# Shaping a minibinder against an Actinomycetota nucleotidase

The target is a nucleotidase from Actinomycetota: MRLGIDLDGVVANFNAGWMRRYNDEYGTDLKPEMVHSWDAFVPLTRFDTNAEFWEWAQNAGGRGLFRDLPLYPDALESLTRLSGAHKIVIITTKPRWATAETFAWIADNEIPTREVHITRRKWEVDCDVYLDDGPHNLDSLVLERPDRTVCRFIRPWNEPVPGAIDVDSWDIFETLVNGRFS

The starting design is a 71-residue minibinder: DDDDDDDRRREIFDLMEEFYDAYAASNSDDDDDDDDDYDISMRTDEYGNTVIFKLKDNDGNIYIKVYKLSQ

A model of the two together, with the target as the first chain:
Amino acid sequence: MRLGIDLDGVVANFNAGWMRRYNDEYGTDLKPEMVHSWDAFVPLTRFDTNAEFWEWAQNAGGRGLFRDLPLYPDALESLTRLSGAHKIVIITTKPRWATAETFAWIADNEIPTREVHITRRKWEVDCDVYLDDGPHNLDSLVLERPDRTVCRFIRPWNEPVPGAIDVDSWDIFETLVNGRFS
Amino acid sequence: DDDDDDDRRREIFDLMEEFYDAYAASNSDDDDDDDDDYDISMRTDEYGNTVIFKLKDNDGNIYIKVYKLSQ
Repeated sequence: MRLGIDLDGVVANFNAGWMRRYNDEYGTDLKPEMVHSWDAFVPLTRFDTNAEFWEWAQNAGGRGLFRDLPLYPDALESLTRLSGAHKIVIITTKPRWATAETFAWIADNEIPTREVHITRRKWEVDCDVYLDDGPHNLDSLVLERPDRTVCRFIRPWNEPVPGAIDVDSWDIFETLVNGRFS
Repeated sequence: DDDDDDDRRREIFDLMEEFYDAYAASNSDDDDDDDDDYDISMRTDEYGNTVIFKLKDNDGNIYIKVYKLSQ
């Protein structure tokens, strides 16, 4: 099967990544567990707007924020197992300035994929199963691909989406994918 | 064999930068403010001999390059 896999919030721990840099710069102690709703991380910061946050993120030093994101536990191990029987297709939404950092991140972390899409229109990438954490992506996928399996990776910042299947771990996702074709 | 996979992944990343730079040079009048319809994709063949990059810009123009991977 073709498995359409999101990065941020699914494989790449975006909140841990930017919080580590933010805490180092401003002497704070933000933790990913503090994020409880979609796009609600700016009130945790000294920034007044999302635009200020993204300008700060874009100007991060070193190799760039999106290149240095840590992995979620179990994600790479599960993707590696799944890649033995399925095609891992990365489908991620990024600002244009993050393009090079994202490809570098995929290479640095040895993500087992031969196909990468950076796009807002995830439903245009034909996959049998989609795994995402973003409410707008889940809504669009369910709407535009009603004949496909759409999975929500449960996170504190998202809610159930009608037509999407909830998964709370990589083990459950593997069981779902492998069980559907037994 | 793991070192060969690391070299291959770095080669693909370097080619992505070459592809994007060639696109940017050919479209220097292109405004970078509008990211909504920008799409970029990468695909390698199953044997690891080629990589294909595709970019779709905001006007719907499609740019494709195929690169041979070293062995």

All structures and binding outcomes here come from a computer model, not from experiment. Residues numbered above 71 belong to the target, and all others to the binder.

The binder's first helix lays Arg9, Phe13, Met16 and Tyr20 along the target helix that carries Ala100, Phe103 and Ala107. Its first strand pairs with a target strand, through backbone hydrogen bonds from Ile40, Met42 and Thr44 to Ile118, Val116 and Arg114. Between these elements, an acidic loop forms salt bridges with Arg96, Arg120 and Arg121. This design serves as the current lead until a mutant outperforms it.

## Mutant 1

What do Met16Arg, Ile40Val and Ser41Thr do?

Result: The model finds this mutant far less likely to bind and cannot place it reliably, so it is dropped. Met16 rests on Ala100 and Phe103, a nonpolar patch that may suit arginine poorly. The strand replacements, which alter side chains lying against Thr99, Ile118 and His117, could also be responsible.

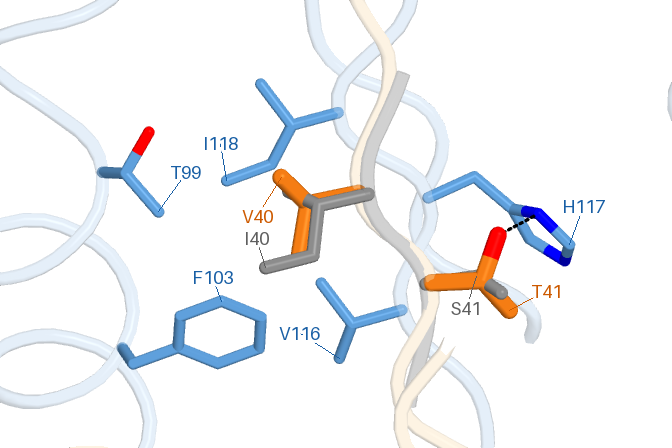
Ile40Val and Ser41Thr near Thr99, Phe103 and Val116 to Ile118, with old side chains gray, new ones orange and target residues blue. These views use one predicted model apiece and draw its polar contacts as dashes; the discussion ignores those that don't recur across predictions.

## Mutant 2

How do Glu17Val and Asp37Glu fare?

Result: The pair is predicted to be helpful and becomes the current lead. The longer Glu37 keeps the loop's salt bridge with Arg121, while helix position 17 gives up a marginal contact with Ala100. Met16 now reaches Thr99, but Asp39 loses its hydrogen bond to Thr119. These shifts do not clearly explain the gain.

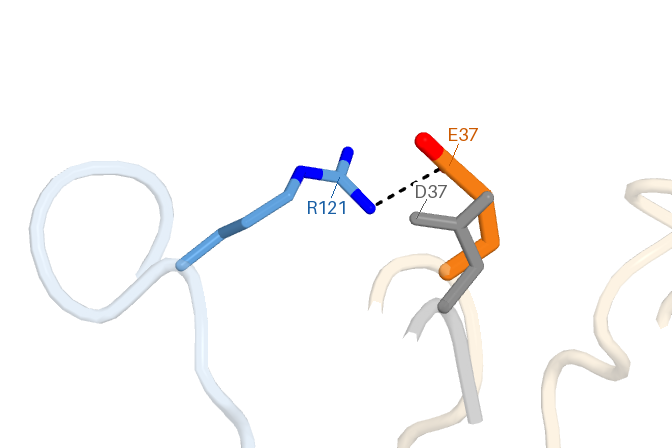
Asp37Glu beside the target's Arg121.

## Mutant 3

What follows from Asp2Arg, Met16Tyr and Glu46Asp?

Result: The combination is computed to be favorable and is carried forward. Tyr16 covers Thr99, Ala100 and Phe103 as methionine did, and adds a hydrogen bond to Thr99. A ring bearing a hydroxyl plausibly suits this partly polar patch, though it is not tested alone. Arg2 has no lasting target contact, Asp46 retains the backbone hydrogen bond to Arg114, and Asp5 gains a salt bridge there.

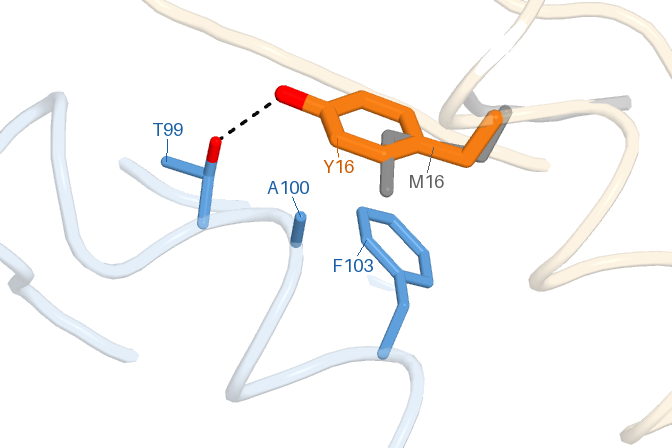
Met16Tyr with Thr99, Ala100 and Phe103.

## Mutant 4

What happens with Asp39Asn and Asn58Ile?

Result: They are predicted to be highly damaging, and the current lead stands. Strand residue 39 still touches Thr119 but loses its hydrogen bond there and its salt bridge with Arg121. That probably outweighs any relief from repulsion by Glu124. In a loop, Ile58 loses asparagine's slight contact with Arg96.

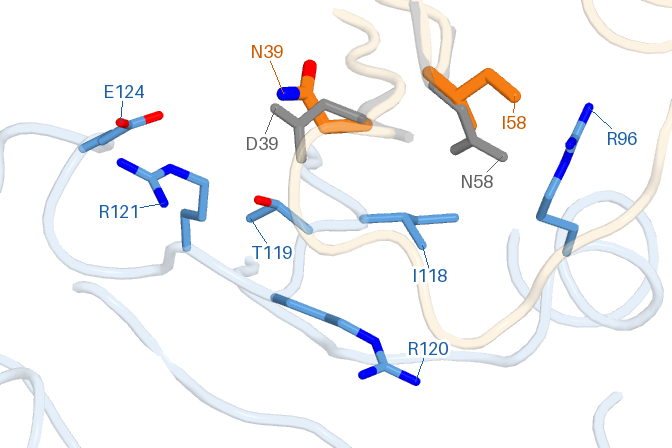
Asp39Asn and Asn58Ile with Arg96, Ile118 to Arg121, and Glu124.

## Mutant 5

How does the binder take Phe13Asn, Ile40Val, Arg43Lys and Thr44Lys?

Result: Predicted binding is much poorer, so none is kept. Asn13 hydrogen-bonds to the Ala104 backbone but gives up the ring's contact with Phe103. Val40 shifts from Thr99 to Phe103, and Lys43 lacks arginine's salt bridge with Glu115. Lys44 sets a positive charge against Arg114. Any of these could contribute.

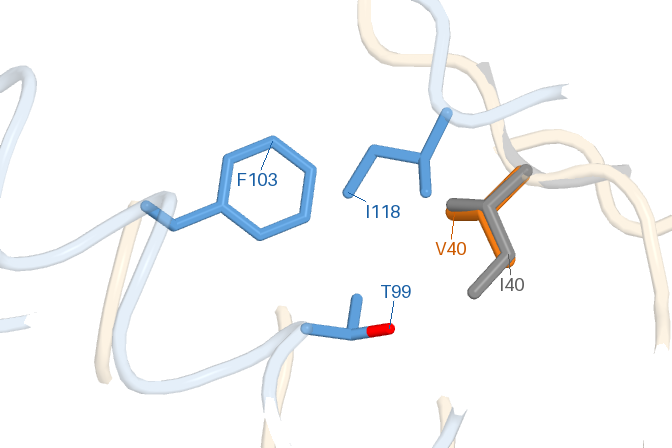
Ile40Val near Thr99, Phe103 and Ile118.

## Mutant 6

What is the effect of Tyr16Gln and Tyr38Phe?

Result: The model rates them strongly deleterious, and they are discarded. Gln16 touches only Phe103, losing the hydrogen bond to Thr99. In the loop, Phe38 has no hydroxyl for the Lys94 backbone and leaves Thr99 and Ile118, staying on Arg96. The tyrosines seem useful for combining broad packing with hydrogen bonding.

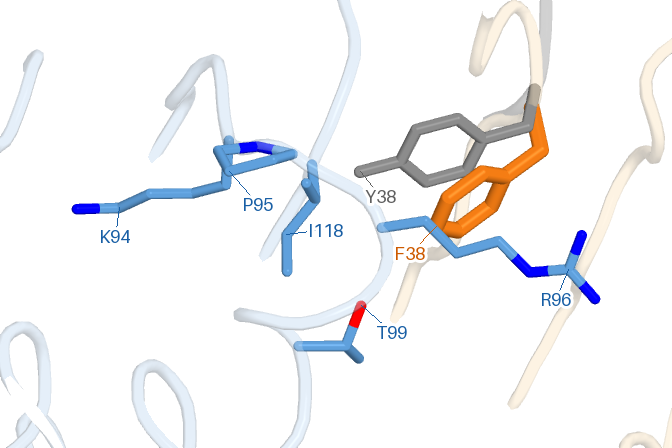
Tyr38Phe with Lys94, Pro95, Arg96, Thr99 and Ile118.

## Mutant 7

Where do Arg9Phe, Arg10Lys and Tyr38Lys take the design?

Result: It becomes much less likely to bind, by the model, and the current lead remains. The binder shifts on the target. Phe9 keeps Ala107 but loses Glu110 and the hydrogen bond to the Ile111 backbone, while Lys10 makes no stable contact. Lys38 only grazes Ile118, perhaps a poor substitute for a ring beside the basic Lys94 and Arg96.

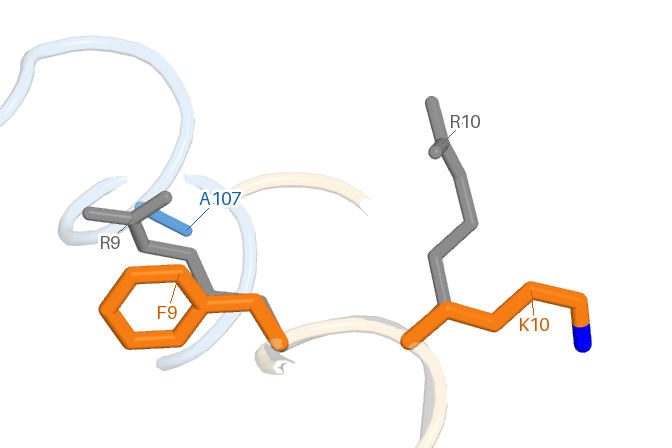
Arg9Phe and Arg10Lys near Ala107, with the old binder overlaid on the new pose.

## Mutant 8

What about Arg9Leu and Met42Gln?

Result: This pair is computed to be very unfavorable, yields no dependable pose and is set aside. Leucine cannot supply Arg9's side-chain hydrogen bonding. Met42 lies against Phe103 and strand residues Arg114 to Val116, where a polar amide may fit less well than methionine.

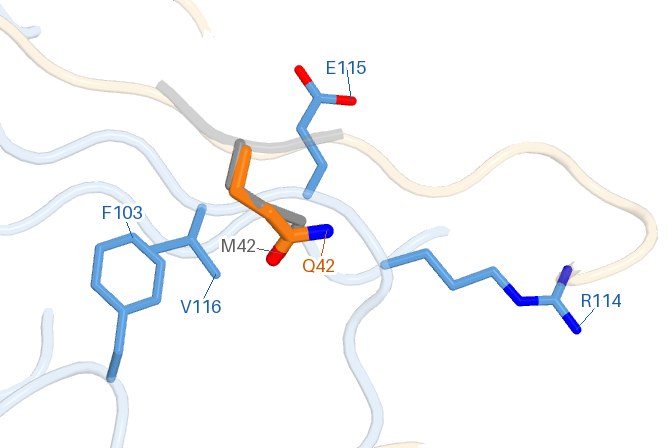
Met42Gln with Phe103, Arg114, Glu115 and Val116.

## Mutant 9

How do Ile40Met and Asn58Asp compare with the current lead?

Result: They are predicted to be very harmful and are not adopted. Met40 preserves strand pairing with Ile118 but trades Thr99 for Phe103, and Tyr16's hydrogen bond to Thr99 disappears. Asp58 remains only loosely near Arg96. Disturbed packing around Thr99 is one possible cause.

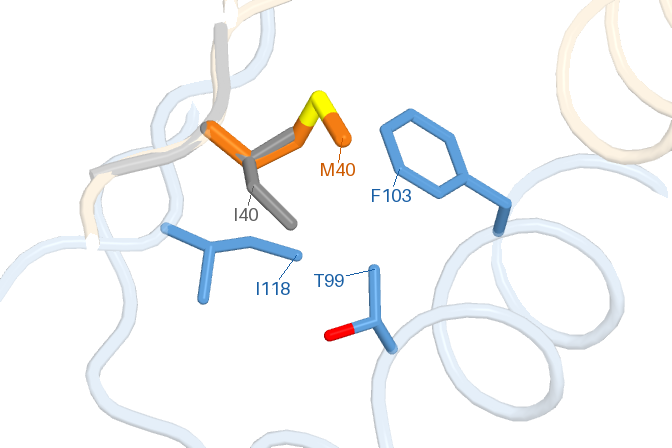
Ile40Met beside Thr99, Phe103 and Ile118.

## Mutant 10

What comes of Glu11Gln, Asp36Phe, Glu37Asn and Thr44Ile?

Result: The set is predicted to be advantageous and forms the new current lead. Where Asp36 had only fringe contacts, Phe36 lies across Thr93, Lys94, Pro95 and Arg120, and its backbone hydrogen-bonds to Arg120. Ile44 adds side-chain packing on Arg114, and Asp34 gains a salt bridge with Arg120. Together these may outweigh the salt bridge to Arg121 that Asn37 gives up. Gln11 stays off the interface.

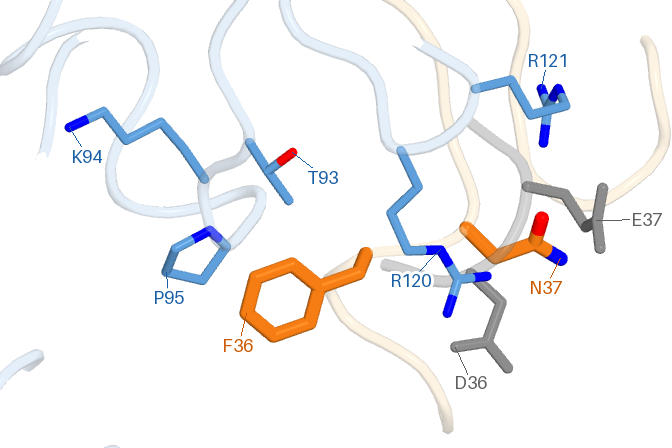
Asp36Phe and Glu37Asn with Thr93, Lys94, Pro95, Arg120 and Arg121.

## Mutant 11

What do Arg2Gln, Phe13Met, Tyr38Phe and Ile40Glu bring?

Result: A steep fall in predicted binding rules them out. Gln2 only brushes Glu110, and Met13 keeps Phe103 and Ala104. Phe38 retains its packing this time but again lacks the hydrogen bond to Lys94. Glu40 loses Thr99 and brings charge into largely nonpolar surroundings, which may be costly.

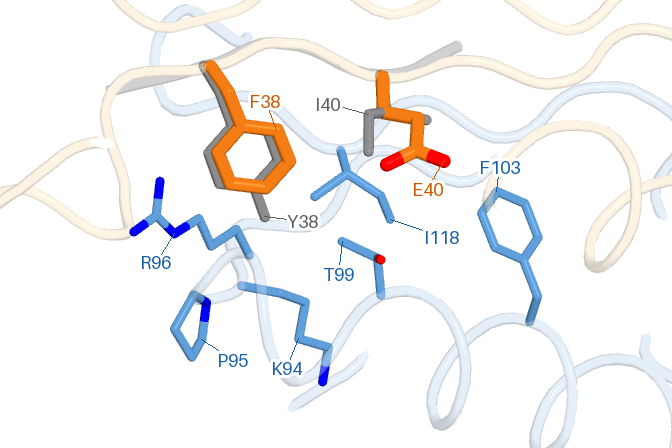
Tyr38Phe and Ile40Glu with Lys94 to Arg96, Thr99, Phe103 and Ile118.

## Mutant 12

How does the design respond to Tyr16Leu, Ile40Thr, Asp46Gln and Phe53Tyr?

Result: The model predicts severe damage, so the current lead is unchanged. Leu16 no longer holds the target helix, a likely contributor. Thr40 rests on Ile118 instead of Thr99, and Gln46 loses the backbone hydrogen bond to Arg114. On the second strand, Tyr53 still meets Phe103.

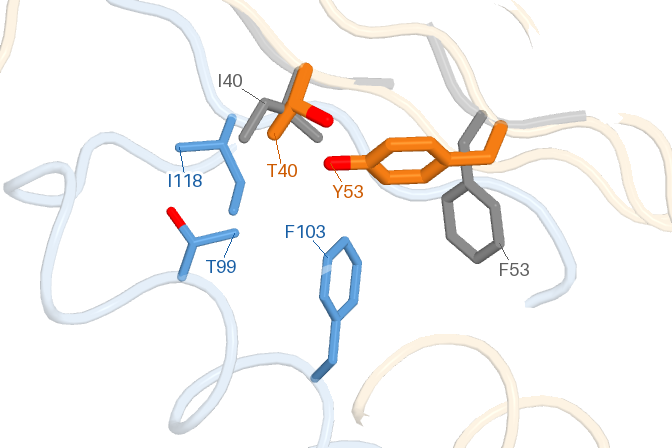
Ile40Thr and Phe53Tyr near Thr99, Phe103 and Ile118.

## Mutant 13

What changes with Asp6Pro, Arg9Gln and Ile40Arg?

Result: The trio is computed to be highly unfavorable and is left behind. Arg40 gains hydrogen bonds to Thr99 and the backbone of Lys94 and Pro95, but Tyr16 and Tyr38 lose theirs, suggesting competition for the same partners. Gln9 keeps its bond to Ile111 but leaves Glu110. Pro6 removes a like charge near Glu110, yet may strain the helix.

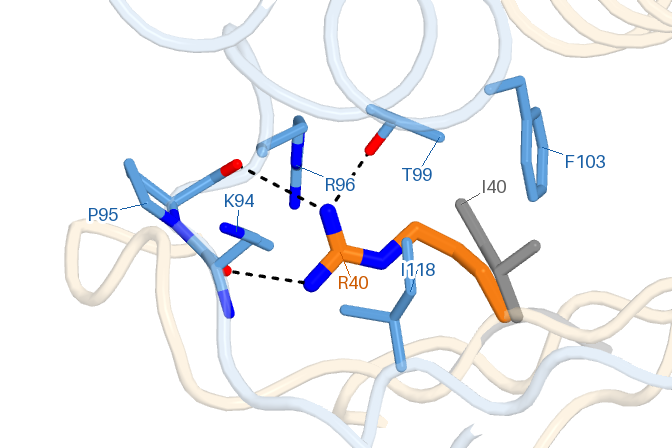
Ile40Arg with Lys94 to Arg96, Thr99, Phe103 and Ile118.

## Mutant 14

How do Asn37Arg, Asp45Thr and Phe53Trp perform?

Result: Binding is far less likely, by the model, and the mutant is dropped. Arg37 finds no stable partner, perhaps repelled by the target's nearby arginines. Thr45 loses the backbone hydrogen bond to Arg114. Trp53 stays on Phe103, but its bulk may disturb its neighbors, as Tyr16 and Tyr38 both lose their hydrogen bonds.

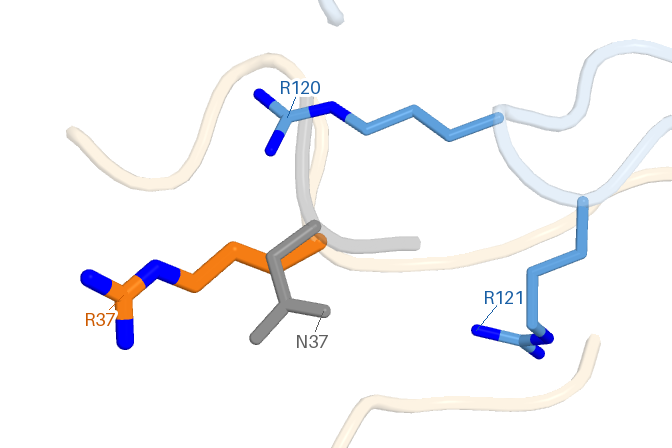
Asn37Arg near Arg120 and Arg121.

## Mutant 15

What results from Arg9Lys, Phe13Leu, Tyr23Asp and Asp34Asn?

Result: These are predicted to be strongly deleterious and are not kept. Lys9 retains Glu110 but loses Ala107 and the hydrogen bond to Ile111, while Leu13 keeps Phe103 and Ala104. Asn34 forfeits the salt bridge with Arg120, and Tyr20 leaves Arg96. A new salt bridge from helix residue Asp23 to Arg96 apparently cannot compensate.

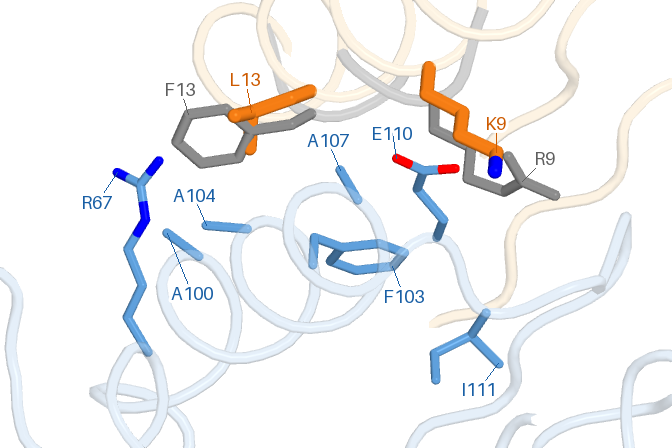
Phe13Leu and Arg9Lys with the target's Arg67, Ala100, Phe103, Ala104, Ala107, Glu110 and Ile111.

## The final design

Mutant 10 is the best overall, with far better predicted binding than the start and a confidently modelled interface. It carries Asp2Arg, Glu11Gln, Met16Tyr, Glu17Val, Asp36Phe, Asp37Asn, Thr44Ile and Glu46Asp.

Its sequence is: DRDDDDDRRRQIFDLYVEFYDAYAASNSDDDDDDDFNYDISMRIDDYGNTVIFKLKDNDGNIYIKVYKLSQ

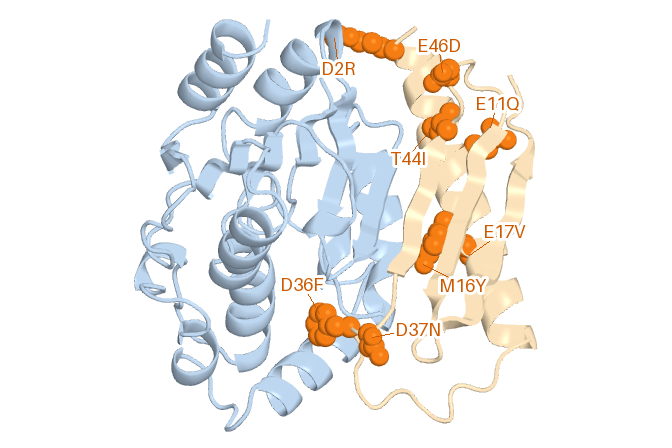
The final complex, with the target pale blue, the binder pale orange and side chains that differ from the start as orange spheres.

## What does this target want?

Every mutant combines replacements, so single-position preferences are inferences. On the helix, the predictions favor Arg9 reaching the Ile111 backbone, Phe13 against Phe103, and Tyr16 both covering that patch and hydrogen-bonding to Thr99.

On the strand, they favor backbone pairing through nonpolar Ile40, Met42 and Ile44, flanked by Asp39 for Arg121 and Arg43 for Glu115. In the loop, they favor aromatic Phe36 and Tyr38 around Pro95, with Tyr38's hydroxyl intact and Asp34 facing Arg120.

They disfavor positive charge at positions 37 and 38, neutralizing Asp34 or Asp39, and giving up the rings at 13 and 16. Ile40 appears best left alone, since every mutant replacing it, with a smaller, longer or charged side chain, is predicted to bind far worse.